The target, a Pseudomonas competence protein CoiA nuclease-like domain-containing protein (possibly a single domain of it): MTPDAFTHDDQPVYASDYTTNEWDALKARSLENPFAFKMGCCSSRAILKTSINGLQFFAHYSDECATAPETKWHIAGKDMVLGALNLYGVNPRMEVSGGTGKDRWKADVYFEFGDRKIAIELQRSYQHLRDFVRRQERYERYGVECYWLVRDEVAKPLSKSILRKRWIEEFNRTMPPDSFFVNLPTFFFGILNPEADVHVNVHSPRLSTSHFELLAAIFSNDLRWNGKHWSITPDTAG

The starting binder, a nanobody (VHH): QVQLQESGGGLVQAGGSLRLSCAASGNTLSGLDVGWYRQAPGKEREFVAAIFKSGRTLYADSVKGRFTISRDNAKNTVYLQMNSLKPEDTAVYYCASRDYGYWGQGTQVTVSS

Predicted complex (target, then binder):
Amino acid sequence: MTPDAFTHDDQPVYASDYTTNEWDALKARSLENPFAFKMGCCSSRAILKTSINGLQFFAHYSDECATAPETKWHIAGKDMVLGALNLYGVNPRMEVSGGTGKDRWKADVYFEFGDRKIAIELQRSYQHLRDFVRRQERYERYGVECYWLVRDEVAKPLSKSILRKRWIEEFNRTMPPDSFFVNLPTFFFGILNPEADVHVNVHSPRLSTSHFELLAAIFSNDLRWNGKHWSITPDTAG
Amino acid sequence: QVQLQESGGGLVQAGGSLRLSCAASGNTLSGLDVGWYRQAPGKEREFVAAIFKSGRTLYADSVKGRFTISRDNAKNTVYLQMNSLKPEDTAVYYCASRDYGYWGQGTQVTVSS
Repeated sequence: MTPDAFTHDDQPVYASDYTTNEWDALKARSLENPFAFKMGCCSSRAILKTSINGLQFFAHYSDECATAPETKWHIAGKDMVLGALNLYGVNPRMEVSGGTGKDRWKADVYFEFGDRKIAIELQRSYQHLRDFVRRQERYERYGVECYWLVRDEVAKPLSKSILRKRWIEEFNRTMPPDSFFVNLPTFFFGILNPEADVHVNVHSPRLSTSHFELLAAIFSNDLRWNGKHWSITPDTAG
Repeated sequence: QVQLQESGGGLVQAGGSLRLSCAASGNTLSGLDVGWYRQAPGKEREFVAAIFKSGRTLYADSVKGRFTISRDNAKNTVYLQMNSLKPEDTAVYYCASRDYGYWGQGTQVTVSS
């Protein structure tokens, strides 16, 4: 796991390790001491920030070094998910670990709802289809539901791998007629675009929605495989 | 400039019903996500219910089956129908829209035993 920043002594620090009170105290001290924390990519001064949704993160103090696009995406995506979950009152936690030995996992965002344990993974870098499946199966062994939000750059090779897998295994190497083919029942993924219209910022084959509505569908257990693709079923009272 | 105004609160006996209204001035609520929240004295504000642009709804476990959120786009109003009220439902109720970032001043609901 890549540290969020480093102390002047090169000790790794993680924003998620601090309570709100601890973070606010560190933030004040970091403003008074410009050498307290540094960014790993350039060793320049790091500053502590809290988003409007309560996400604690490190940022560059000056504009001389740019945060990598995948890191910006990951921070923005976690902030958006945290904001929706806070709105729904489910008490989310960041960077939660579980499992033992070779089966250890670490969820970007984790929460519990009733008897359900839920992880939201924000995948910013290339990951082969076999690893999506392996990580999903690991979560399942610990009774954790896992839902993936991915960068567009991650989704492209993933979709190609899913298409090839289904083309070989289900269609006997004949071309399928419909884009829903790029889904697997094994796991859900949606492409999150933090810069898109907030009402339509998550896309999956045959699904375009908001992260708010997607998370609500997860809570209501309405995000389901329908035999062809993942879909959100109609809301039911009661 | 959007302002949200809650109404419909009051005193009611346990088992009774109330309907809260959330009206907006200055802009429309249609096509927006709208939520109801409540805060009892000395407690943190908690989520009650939401209605999304799509028409999908979400409820806190404590009110599921008793409360119903709905939208009337012609009246630019979101409603919270509260049935089978309990003393635990006593609170100031607020509506909010994520897109506006606004909270109304709230409406008091008091449920006597």

The site on the target comprised helical residues L87, Y88, F212, E213, A216, F219 and S220, strand residues F113 and I232, and loop residues D197 to V200, S210 and T233 to D235. Numbering runs sequentially along each chain and follows no antibody scheme. None of these binders was made or assayed; all structures and outcomes were computed.

The starting nanobody, which could not be placed reliably on the target, served as the first lead.

## Design 1: D33L

The prediction for D33L, in the binder's CDR1, was that binding went down. Leucine replaced a charged carboxylate with a hydrocarbon of similar size. With no reliable pose before or after, contacts could not explain the result, and D33 stayed.

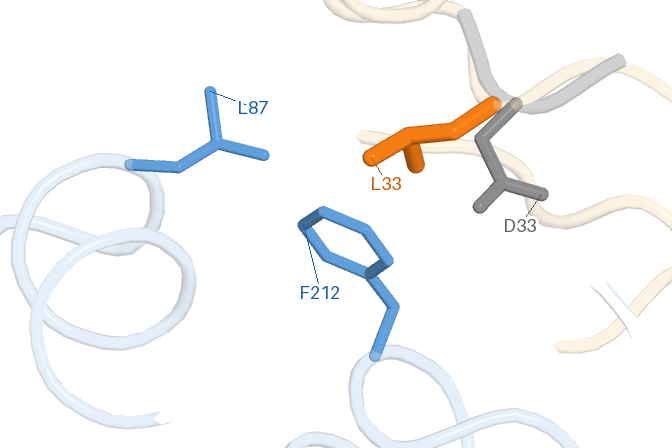
Binder substitution D33L near target L87 and F212, with the old side chain gray, the new one orange and target residues blue. Each close-up shows one of several predicted models, with close polar atoms joined by dashes; the text follows the consensus of the predictions, so the two can differ.

## Design 2: R56S

Predicted binding after R56S, in CDR2, was weaker. Serine gave up arginine's reach and positive charge, but the binding mode remained uncertain, so no particular contact could be blamed. The starting sequence remained the current lead.

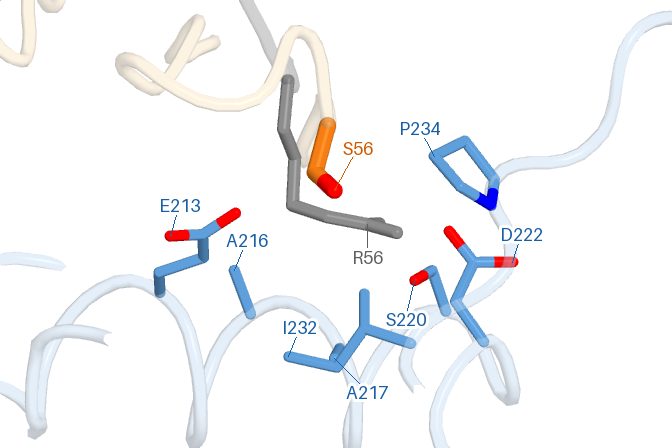
Binder R56S with target E213, A216, A217, S220, D222, I232 and P234.

## Design 3: D33L and R56W

D33L and R56W in the binder were expected to lower affinity for the target. Exchanging these charged residues for hydrophobic ones still produced no dependable pose to interpret, and neither substitution was kept.

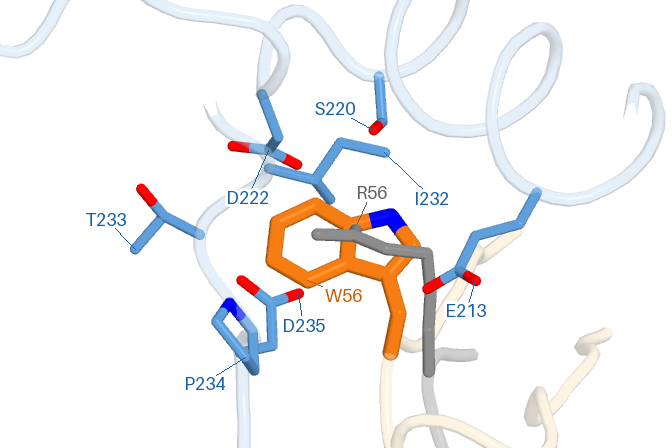
Binder R56W with target E213, S220, D222 and I232 to D235.

## Design 4: R56H and R98L

Applied to the current lead, R56H in CDR2 and R98L in CDR3 favored binding in the model. A defined pose emerged. Binder H56 lay against target E213, A216, A217, D222 and I232 and hydrogen-bonded to S220 and D222. Binder L98 only grazed target L87, Y88 and F212, a nonpolar patch that plausibly suited leucine better than arginine. Neither substitution could be credited alone, and both entered the new lead.

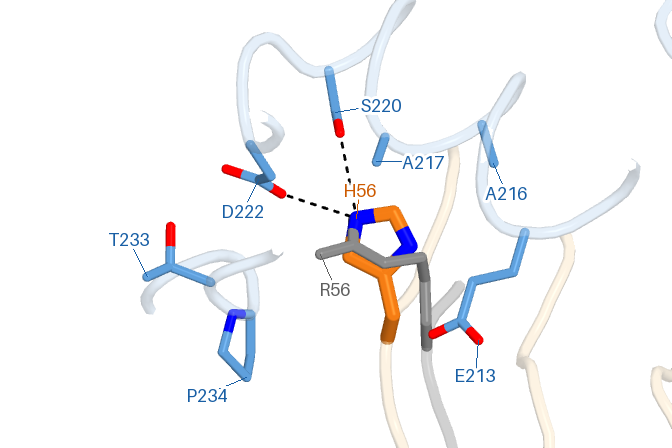
Binder R56H with target E213, A216, A217, S220, D222, T233 and P234.

## Design 5: F52R

For F52R, in CDR2, the computed call was that binding fell sharply. Binder F52 had rested on target F212, E213 and A216; with arginine, the complex lost its defined pose. Although E213 offered an opposite charge, this helical surface apparently needed the nonpolar ring more. F52 was retained.

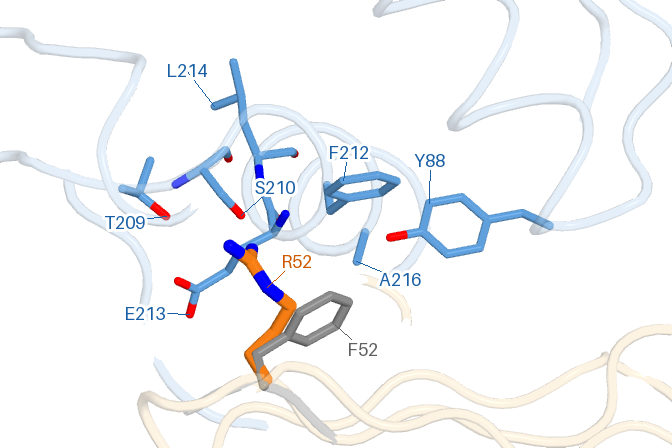
Binder F52R, overlaid on the earlier pose, with target Y88, S210, F212, E213 and A216.

## Design 6: F52K and D99F

Modelled binding after F52K and D99F was much weaker. Lysine removed the ring at binder position 52. In CDR3, phenylalanine replaced binder D99, which had touched and hydrogen-bonded to target H199. No reliable pose survived, either change could have been responsible, and the current lead stood.

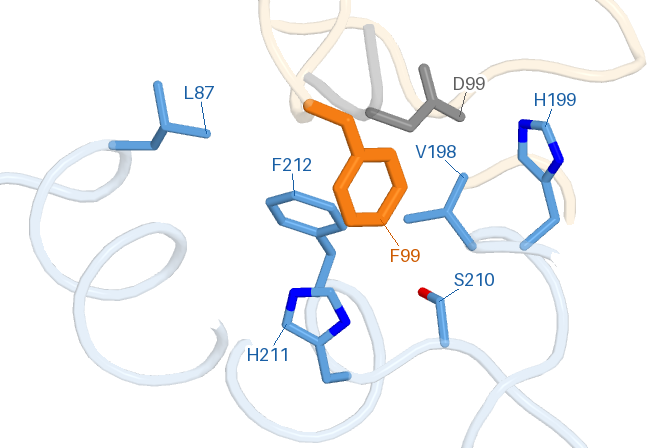
Binder D99F, overlaid on the earlier pose, with target L87, V198, H199 and S210 to F212.

## Design 7: F52Y and T57N

F52Y and T57N, both in the binder's CDR2, were expected to lower affinity greatly. Tyrosine kept the ring but added a hydroxyl, while asparagine replaced a threonine that had hydrogen-bonded to target D235. The pose again became uncertain. Even these modest changes were poorly tolerated together, and both were discarded.

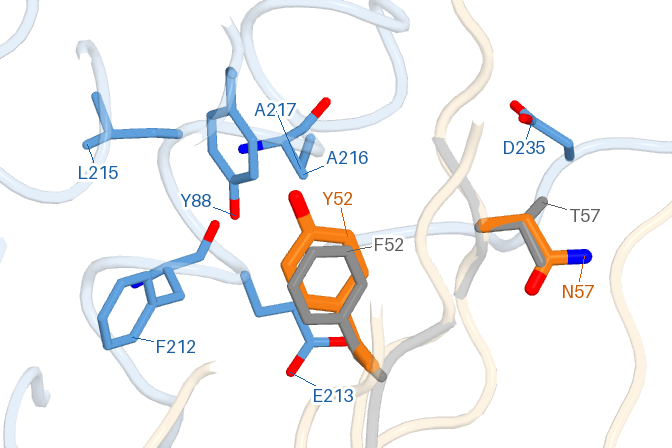
Binder F52Y and T57N, overlaid on the earlier pose, with target Y88, F212, E213, A216 and D235.

## Design 8: F52M and L58F

Applied to the current lead, F52M and L58F strongly disfavored predicted binding. In CDR2, binder L58 had nestled against target Y88, A216 and F219, next to the surface covered by binder F52. Both replacements were hydrophobic, yet the pose was lost, suggesting that shape mattered as well as nonpolar character. Neither was kept.

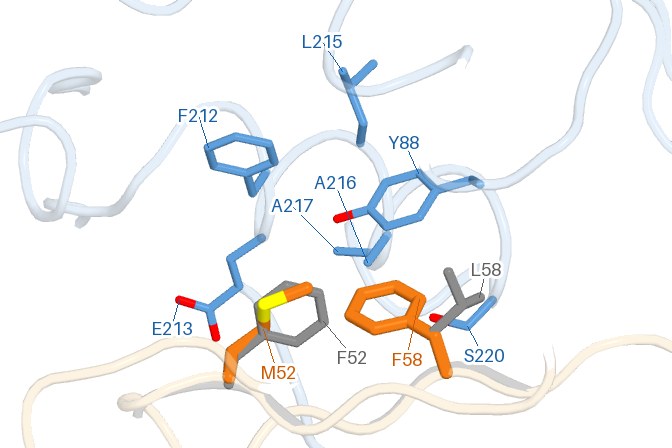
Binder L58F and F52M, overlaid on the earlier pose, with target Y88, F212, E213, A216 and S220.

## Design 9: H56R and G101Q

The prediction for H56R and G101Q was that binding rose sharply. The restored binder R56 gave up histidine's hydrogen bond to target S220, but formed salt bridges with target E213 and D222, hydrogen-bonded to the T233 backbone, and lay against I232 and D235. A long, positive side chain seemed well matched to these acidic surroundings. Binder position 101, in CDR3, made no lasting contact as glycine or glutamine, though an indirect effect on the loop remained possible.

The interface also shifted. Binder L32 and the D33 backbone engaged target H199, and binder L98 settled onto target F212. Binder K53 lost its packing and D99 its hydrogen bond with target H199, and binder Y37 lost a hydrogen bond to the target L87 backbone. Both substitutions were carried forward, their contributions unresolved.

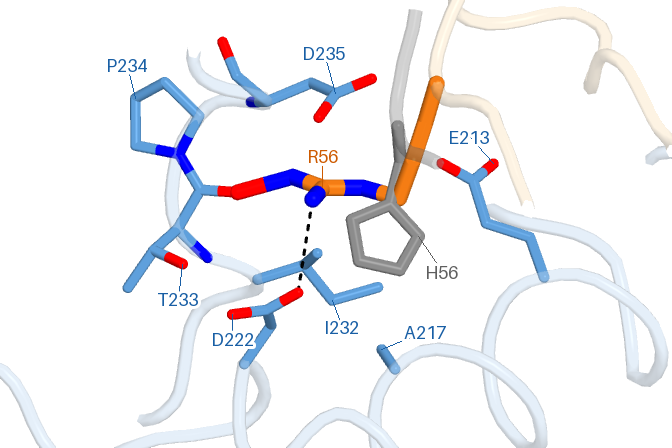
Binder H56R with target E213, A217, D222 and I232 to D235.

## Design 10: F52P and D99V

Computed binding after F52P and D99V was much weaker. Binder P52 touched only target E213, giving up F212 and A216. Binder V99 kept aspartate's contacts with target V198 and F212 and added H199. Despite some gains around target L87 to G89, CDR1 lost its packing and backbone hydrogen bond to target H199, along with the hydrogen bond from binder D33 to target S210. The missing ring and the loosened CDR1 were both plausible causes, and the current lead was unchanged.

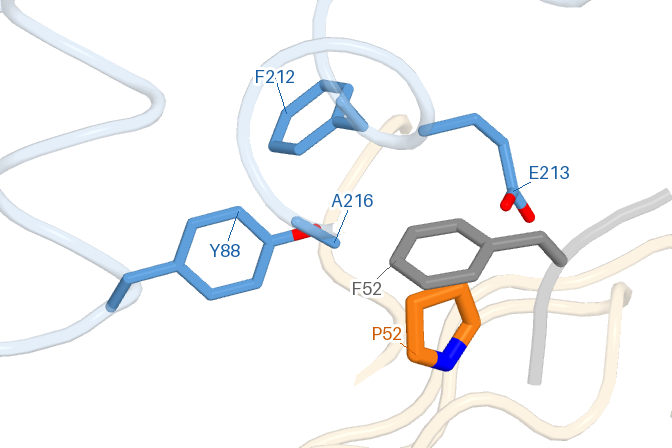
Binder F52P with target Y88, F212, E213 and A216.

## Design 11: S54G and R56W

S54G and R56W in the binder's CDR2 were expected to lower affinity substantially. Glycine removed the hydrogen bond from binder S54 to target E213. Binder W56 hydrogen-bonded to target E213 and spread over A216, A217, I232 and P234, but could not form salt bridges. Binder F52 slipped from target F212 toward Y88, and binder T57 lost its hydrogen bond to target D235. Broader packing apparently failed to repay these losses, and the pair was dropped.

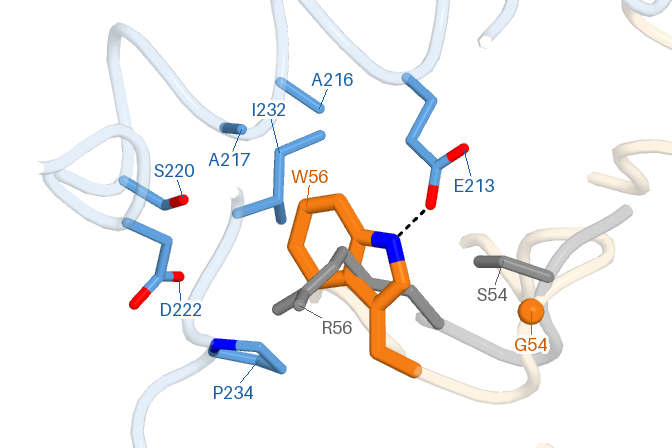
Binder R56W and S54G with target E213, A216, A217, S220, D222, I232 and P234.

## Design 12: L58Y

Applied to the current lead, L58Y strongly favored predicted binding. Leucine had contacted target Y88 and F219; tyrosine kept both and also reached A216, probably filling this aromatic-lined surface more completely. Binder R56 gained a hydrogen bond to the target I232 backbone and lost its salt bridge to D222, which thus appeared dispensable. This design became the current lead.

Phenylalanine at position 58 had accompanied F52M in Design 8, so that result could not show whether the tyrosine hydroxyl mattered.

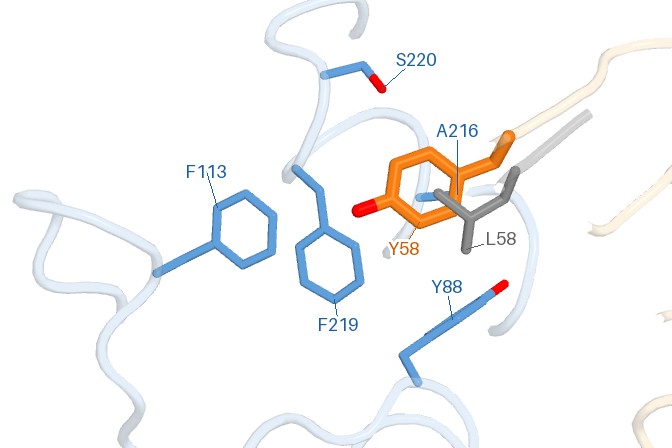
Binder L58Y with target Y88, F113, A216, F219 and S220.

## Design 13: K53D

For K53D, in CDR2, the computed call was a steep fall in binding. Binder K53 had only brushed target D197, H199 and V200. With aspartate, the nanobody adopted a different pose, in which D53 lightly touched target R164. Repulsion from target D197 may have destabilized the earlier arrangement, although such faint contacts did not establish a cause. K53 stayed.

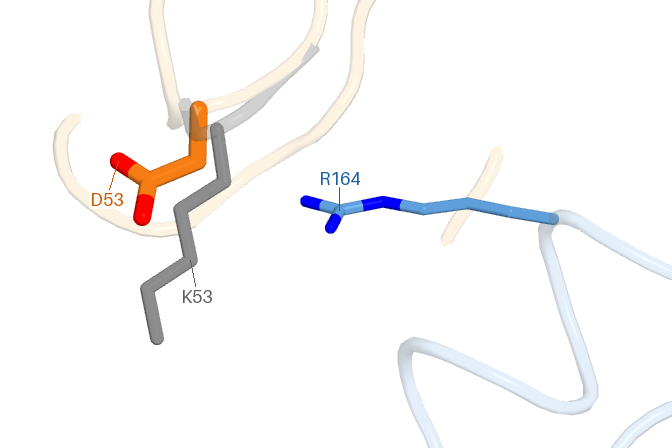
Binder K53D with target R164, the old binder overlaid on the new pose.

## Design 14: Y100L

Predicted binding after Y100L, in CDR3, was about the same. Tyrosine and leucine both leaned on target L87, suggesting that nonpolar contact sufficed without a ring or hydroxyl. With no clear gain, the current lead kept Y100.

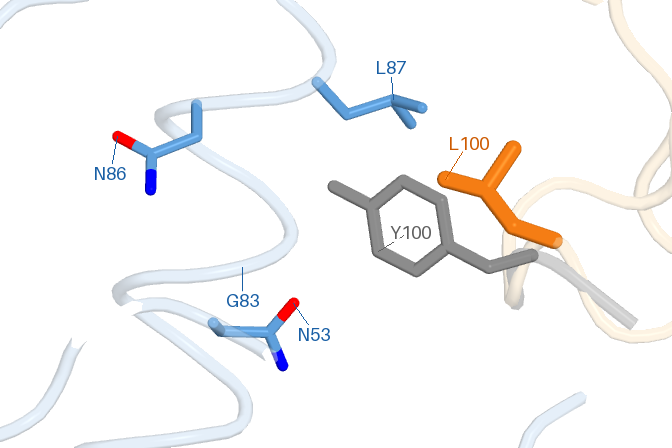
Binder Y100L with target N53, G83, N86 and L87.

## Design 15: R56L and Y100R

R56L and Y100R in the binder were expected to lower affinity for the target. Binder L56 contacted target A216, A217, D222 and P234 but forfeited the salt bridge to E213 and the hydrogen bond to the I232 backbone. Binder R100 no longer held target L87, although binder F47 gained contact there. Each substitution removed a plausibly useful interaction, and neither was adopted.

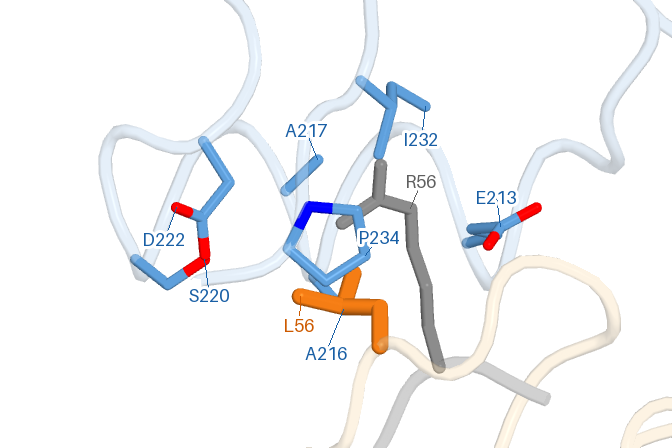
Binder R56L with target E213, A216, A217, S220, D222, I232 and P234.

## What the predictions favored

The best binder was Design 12: QVQLQESGGGLVQAGGSLRLSCAASGNTLSGLDVGWYRQAPGKEREFVAAIFKSGRTYYADSVKGRFTISRDNAKNTVYLQMNSLKPEDTAVYYCASLDYQYWGQGTQVTVSS

It differed from the start by L58Y, R98L and G101Q, had a confidently modelled interface, and was predicted to bind far more strongly.

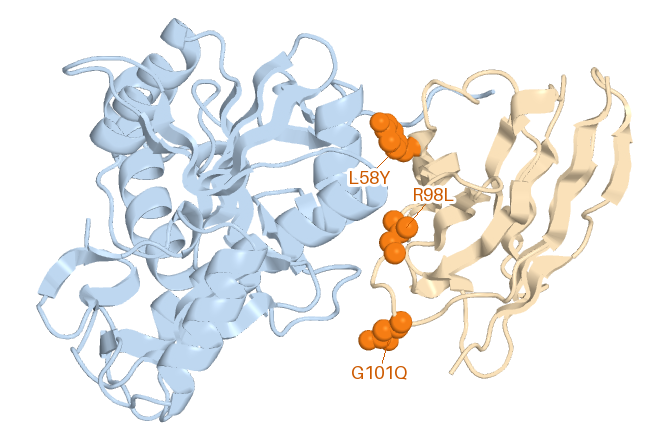
The final complex, with the target pale blue, the binder pale orange and side chains that differ from the start as orange spheres.

The predictions favored a nonpolar center covering target L87, Y88, F212, A216 and F219. Binder F52 and Y58 supplied aromatic rings, supported by L98 and framework residues Y37 and F47. Position 100 accepted tyrosine or leucine.

Around that center, the favored design used polar partners: binder R56 and S54 for target E213, T57 for target D235, and D33 for target S210 and the H199 loop. Most of these were never isolated by a single substitution in a defined pose, and contacts left the role of binder Q101 unexplained.

The predictions argued most directly against arginine at binder position 52 and aspartate at 53. More tentatively, they discouraged any other replacement of F52, leucine at 33, arginine at 100, and serine or a hydrophobic residue in place of the long, positive side chain at 56.